# Nanobody substitutions against ribonuclease VapC

The target is bacterial ribonuclease VapC: MICIDTNVLVRYLVQDDPEQSVLANRLIDGLSAECPGFIALLTLAELVWVLRRAYGYRRELIQQALAAILTTVEFHIEDRPLALAALQAYENGCGDYADCLIVHGALRAGCETIYTFDRKAARHAGFRLLA

The starting nanobody, numbered sequentially along the chain: QVQLQESGGGLVQAGGSLRLSCAASGRTSSIHAMGWFRQAPGKEREFVATITRRFGITYYTDSVKGRFTISRDNAKNTVYLQMNSLKPDDTAVYYCAAREGGLQISEDAGDVDYWGQGTQVTVSS

The predicted pose of the binder on its target:
Amino acid sequence: MICIDTNVLVRYLVQDDPEQSVLANRLIDGLSAECPGFIALLTLAELVWVLRRAYGYRRELIQQALAAILTTVEFHIEDRPLALAALQAYENGCGDYADCLIVHGALRAGCETIYTFDRKAARHAGFRLLA
Amino acid sequence: QVQLQESGGGLVQAGGSLRLSCAASGRTSSIHAMGWFRQAPGKEREFVATITRRFGITYYTDSVKGRFTISRDNAKNTVYLQMNSLKPDDTAVYYCAAREGGLQISEDAGDVDYWGQGTQVTVSS
């Protein structure tokens, strides 16, 4: 099993570097059940941030990219159920994808409350503004 | 060299449906995205929809969202545009478009590397 970093996923998705995109294509297209690609939750959060800030991808395009990654059988996602729950929340308007991962990670861990200084985040269920 | 061949255009009544096809031939392995633009008489060519080769990411202009669906068959190097609930304002020549190389998804006709010859879609009231 091999690990796939954010930059490799970016090259594969965006195809913006002639040399690195070819290498990323070869690596990812060569994955199998015998040699799957590991993708960390942090990598997914970073990917979303890069696509938004560096490449200007809109939320709906990012949702499609995440859905495709999370349904690729050759990818071993660190916690696929958590990543999928966060995607559903992201589709329903829960903040950025990283925030959705934090929320669902906290719920999974049995947290009673999520404390924040962010007034907008404090409006969501399970959050409390720290004052 | 990539060649694009559209088919499926025609005359349809408002509220009706059409399905456009675009087959790519030649050196298709370099194609990153395929899609559709349209040009109504007296207007500039405008973006309609695109689909990427990797992950099948789709993007639509606002006026067609929910009515049009772009899809692909990678084995046949073909993209389809299913057009439902057609309006007279959808009347245009529809052009297949293809892009090599990767920047972000672009609505700009200037970023298109290959064009088809176009197919006429006419929606009567």

All structures and outcomes here are computed predictions, unchecked by experiment.

## R54L + Y59N

In the binder's CDR2, R54 lies against target Y12, hydrogen-bonds to N25 and forms a salt bridge with D29. Binder Y59 hydrogen-bonds to target R58 and touches L61. This pair of substitutions is predicted to hinder binding, so the starting design remains the reference.

The mutant has no reliable placement on the target. Leucine cannot make arginine's polar bonds and asparagine lacks tyrosine's reach, so either could be responsible.

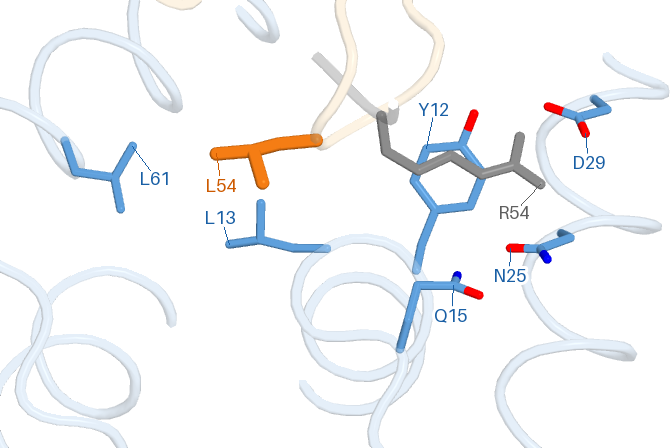
R54L near target Y12, N25 and D29, with the old side chain gray, the new one orange and target residues blue. Throughout, dashed lines are the polar contacts of just the one model drawn; the discussion ignores those that don't recur across predictions.

## H32Q + I57F

Binder H32 in CDR1 rests on target Q15, while I57 in CDR2 meets the helical residues Q64 and A65. With both substitutions introduced, predicted affinity falls.

No dependable pose emerges. Phenylalanine may be too bulky against the helix, though losing the histidine ring could also matter.

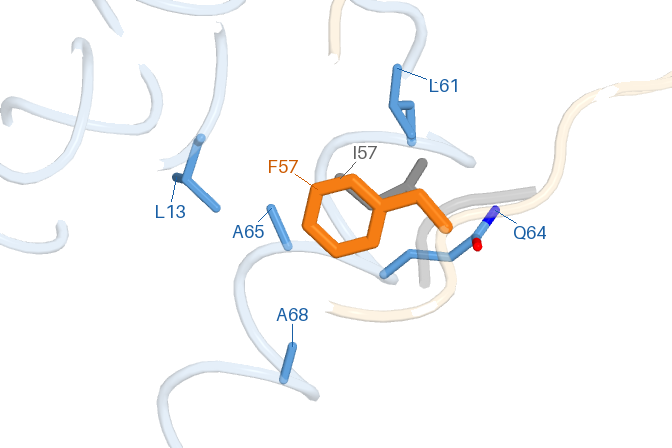
I57F near target L13, Q64 and A65.

## H32N + F55Y

Binder H32 again gives way, along with CDR2's F55, which sits among target Y12, L13, A68, I69 and F75. If we introduce these substitutions, we see looser predicted binding.

The docking becomes uncertain. A hydroxyl could be costly in such nonpolar surroundings, but its effect cannot be separated from that of H32N.

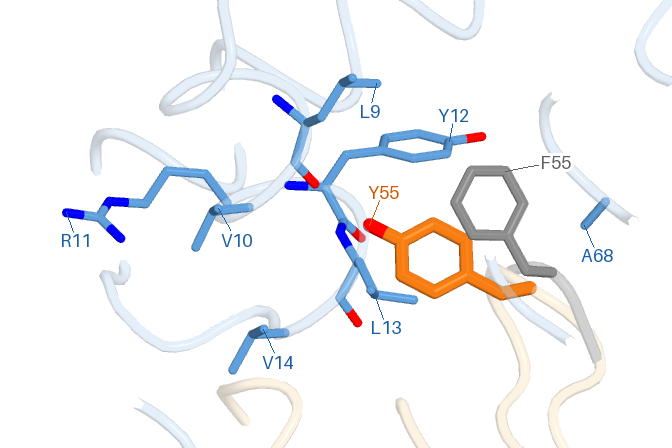
F55Y near target Y12, L13 and A68, with the mutant overlaid on the earlier pose.

## G101N

Binder G101, in CDR3, only grazes target Q15. Predicted binding by this mutant surpasses that of the reference, and G101N is carried forward.

Asparagine brushes Q15 and P18, and binder H32 gains a hydrogen bond to Q15. Replacing a flexible glycine may steady the loop, apparently enough to outweigh binder K65 moving close to the like-charged target R58.

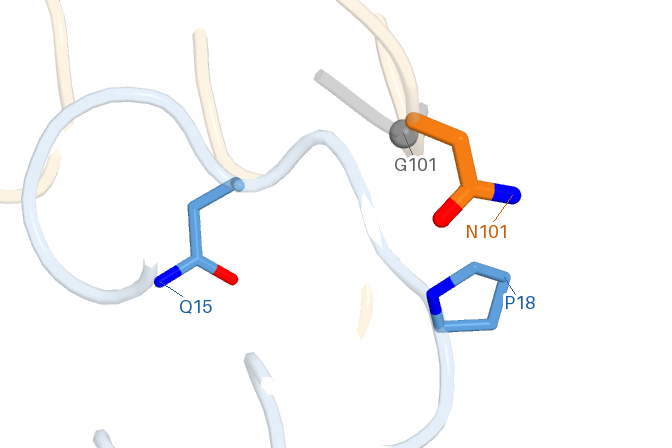
G101N beside target Q15 and P18.

## F55Y + L103A

Binder F55 occupies its hydrophobic patch, and L103 in CDR3 leans on target V14 and Y55. In the predictions, this pair appears to compromise binding severely.

The mutant cannot be placed with confidence. Alanine removes most of a nonpolar side chain, which could be damaging by itself. F55Y has now featured in two setbacks, although never alone.

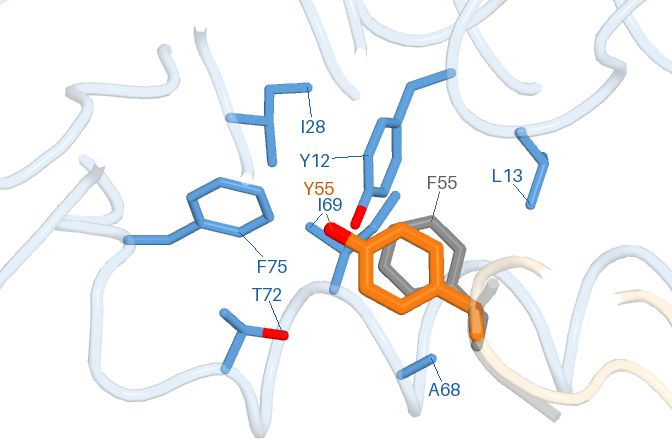
F55Y among target Y12, L13, A68, I69 and F75.

## R54N + I105F

Binder R54 contacts target Y12, N25 and D29, while I105 in CDR3 lies against target Y57 and L61. For this binder, the pair is predicted to help binding, and both substitutions join the reference.

N54 still touches Y12 and hydrogen-bonds to both its backbone and N25, while neighboring binder R53 takes over the D29 salt bridge. F105 keeps the same partners as isoleucine. The short amide's polar fit and the ring's broader surface are both plausible contributors.

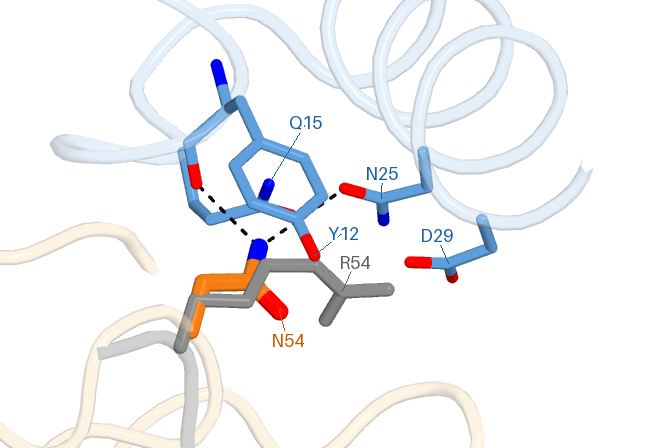
R54N beside target Y12, N25 and D29.

## I57S + F105R

Binder I57 now touches target L13 as well as Q64 and A65, and F105 covers target Y57 and L61. With these substitutions introduced, predicted affinity falls sharply.

No convincing pose remains. Two hydrophobic side chains become polar or charged at once, which probably weakens the packing in both loops.

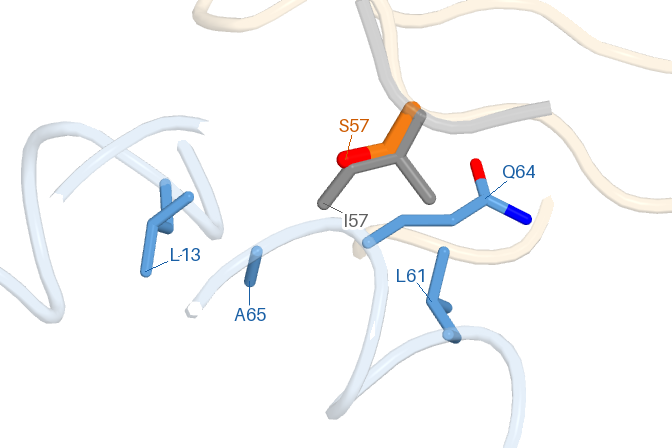
I57S near target L13, Q64 and A65.

## N54R + Q104E

Binder N54 bonds to target N25 and the Y12 backbone, whereas Q104 in CDR3 just skims V14. If we introduce this pair, we see much looser predicted binding.

Arginine recovers its original contacts, but the backbone bond disappears and E104 finds no lasting partner. Binder H32 also loses its bond to Q15, R53 its salt bridge and I57 its contact with L13. This suggests that asparagine suits position 54 better, although the added glutamate may share the blame.

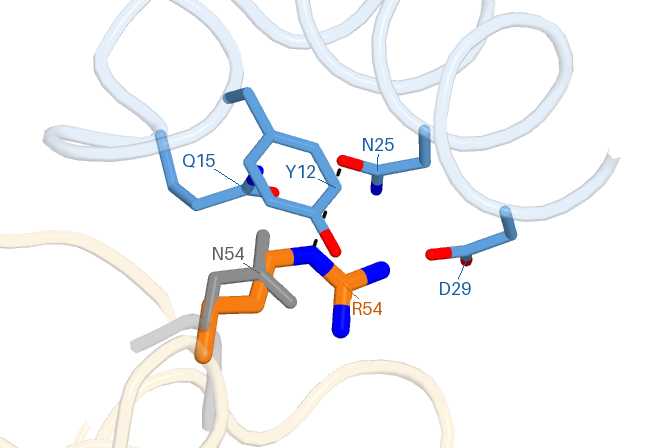
N54R beside target Y12, N25 and D29.

## N101K

Binder N101 has only glancing contact with target Q15. Predicted binding by the lysine mutant resembles that of the reference, which keeps N101.

Lysine grazes Q15 in the same way. That fits the idea that the earlier gain came from replacing glycine more than from any particular side-chain bond.

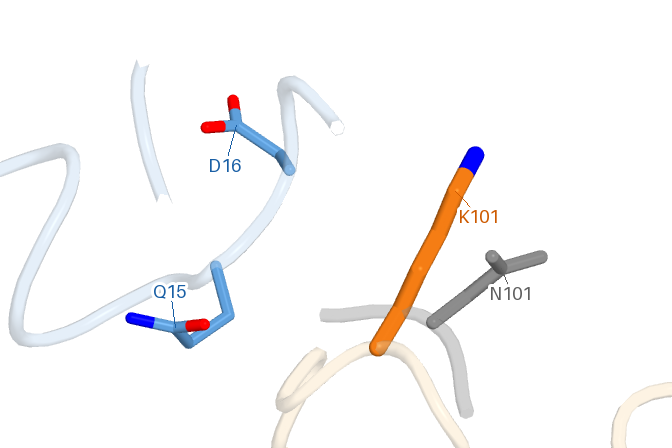
N101K near target Q15 and D16.

## N54L

This substitution puts leucine in place of the binder amide that bonds to target Y12 and N25. In the calculations, it appears to compromise binding heavily.

The mutant lacks a trustworthy pose, and here only one substitution can be responsible. Leucine is close to asparagine in size but has no side-chain hydrogen-bonding groups. Since arginine also docks here and bonds to N25, polarity is probably what this site needs.

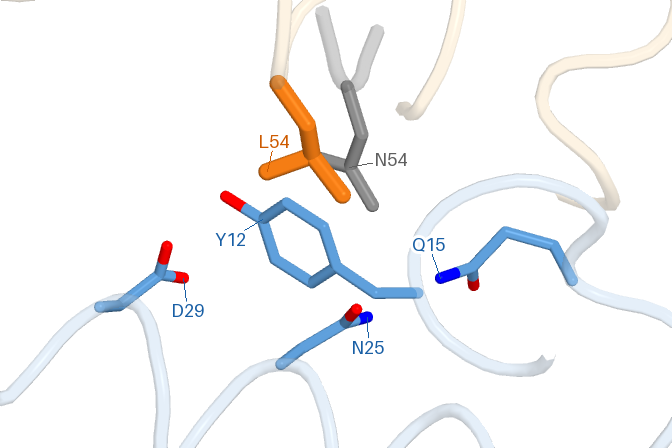
N54L near target Y12, Q15 and N25.

## R99Y + Q104F

In the binder's CDR3, R99 has no consistent target contact and Q104 only skims target V14. The pair is predicted to help binding, so both substitutions enter the reference.

F104 settles against target Y57 and L61, and binder F105 extends to G56, while Y99 makes no lasting contact. The H32 and G102 hydrogen bonds to target Q15 are lost, as is the R53 salt bridge. Added aromatic packing may compensate, or Y99 may influence the loop's shape.

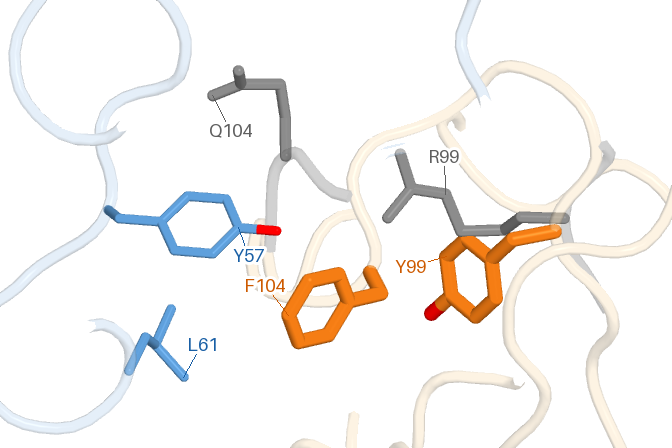
Q104F and R99Y with target Y57 and L61, the old binder overlaid on the new pose.

## N54M + F104L

Binder N54 holds its two hydrogen-bond partners, and F104 rests on target Y57 and L61. With this pair introduced, predicted affinity drops steeply.

The placement is no longer reliable. Methionine, like leucine, cannot reproduce the amide's bonds, making N54M the likelier cause, though F104L is not tested separately.

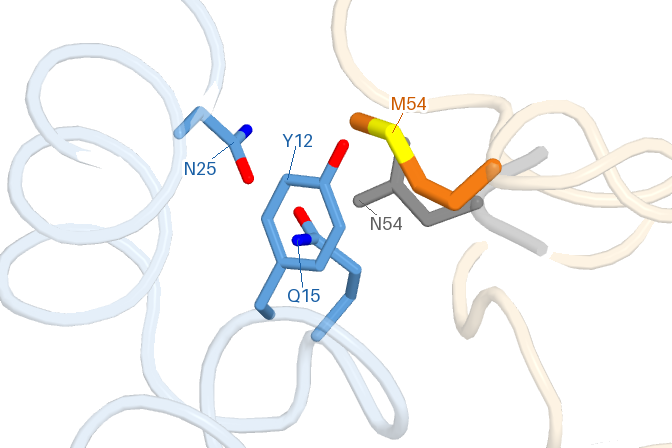
N54M near target Y12, Q15 and N25.

## I57P + F105L

Binder I57 contacts target L13, Q64 and A65, while F105 spans G56, Y57 and L61. If we introduce these substitutions, we see far looser predicted binding.

There is no credible pose to inspect. Proline may distort CDR2 next to T58, whose backbone bonds to target Q64. Leucine offers less surface than phenylalanine, but the similarly sized isoleucine docks at 105 in the starting design.

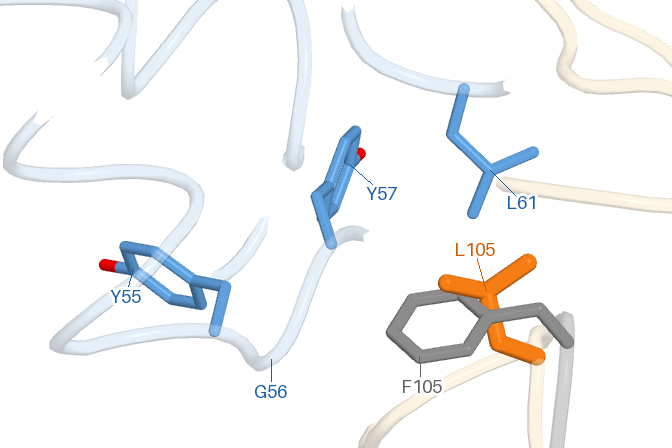
F105L near target G56, Y57 and L61, with the mutant overlaid on the earlier pose.

## F104P

Proline replaces the binder ring lying on target Y57 and L61. Predicted binding is about the same as that of the reference, which retains F104.

P104 has no persistent target contact, binder F105 loses G56, and binder K65 approaches target R58. The contacts do not explain the tolerance. Proline may stiffen the loop helpfully, or F104's packing may matter less than it looks.

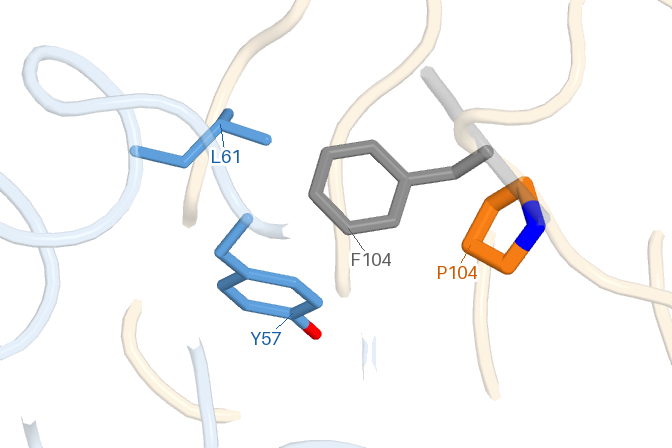
F104P near target Y57 and L61.

## Y59H + F104I

Binder Y59 hydrogen-bonds to target R58 and rests on L61, which F104 also touches along with Y57. In the predictions, this pair appears to compromise binding badly, and the reference stands.

H59 loses the R58 bond and scarcely reaches L61. I104 shifts to target V14, and F105 loses G56. The H32 bond to Q15 and the R53 salt bridge return without rescuing the mutant. Given that proline is tolerated at 104, losing Y59 is the stronger suspect.

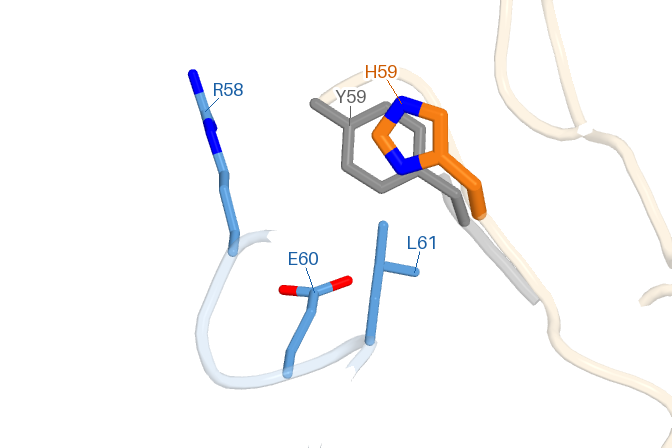
Y59H near target R58, E60 and L61.

## What the predictions favor

The best design carries R54N + R99Y + G101N + Q104F + I105F: QVQLQESGGGLVQAGGSLRLSCAASGRTSSIHAMGWFRQAPGKEREFVATITRNFGITYYTDSVKGRFTISRDNAKNTVYLQMNSLKPDDTAVYYCAAYENGLFFSEDAGDVDYWGQGTQVTVSS

It is predicted to bind far better than the starting nanobody, with moderate confidence in the modelled interface.

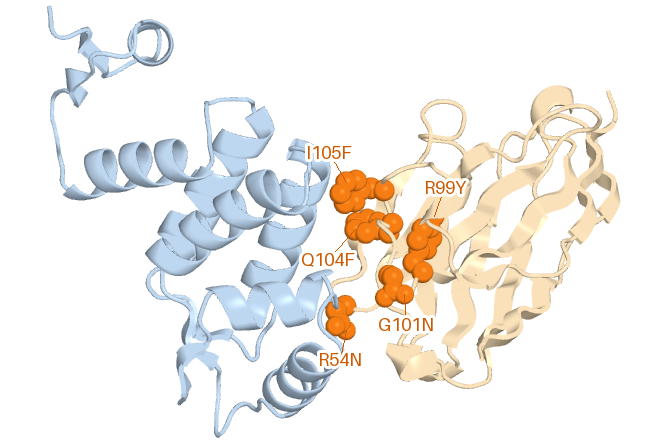
The final complex, with the target pale blue, the binder pale orange and the substituted side chains as orange spheres.

CDR2 carries most of the interface. The predictions favor a short polar amide at binder position 54, bonding to target N25 and the Y12 backbone. Beside it, they favor F55 in the hydrophobic patch around target L13, I69 and F75, and I57 against L13, Q64 and A65. Binder T58 bonds to target Q64 and Y59 to R58, while H32 rests on Q15 and framework K65 pairs with E60.

In CDR3, the favored design lays F105 over target G56, Y57 and L61 and keeps L103 and Y99. Position 104 accepts phenylalanine or proline, and 101 accepts asparagine or lysine.

The clearest thing to avoid is a nonpolar side chain at 54. The predictions also disfavor a hydroxyl on F55, replacing H32, I57 or Y59, trimming L103, and charge at 104 or 105, although these warnings all come from paired substitutions.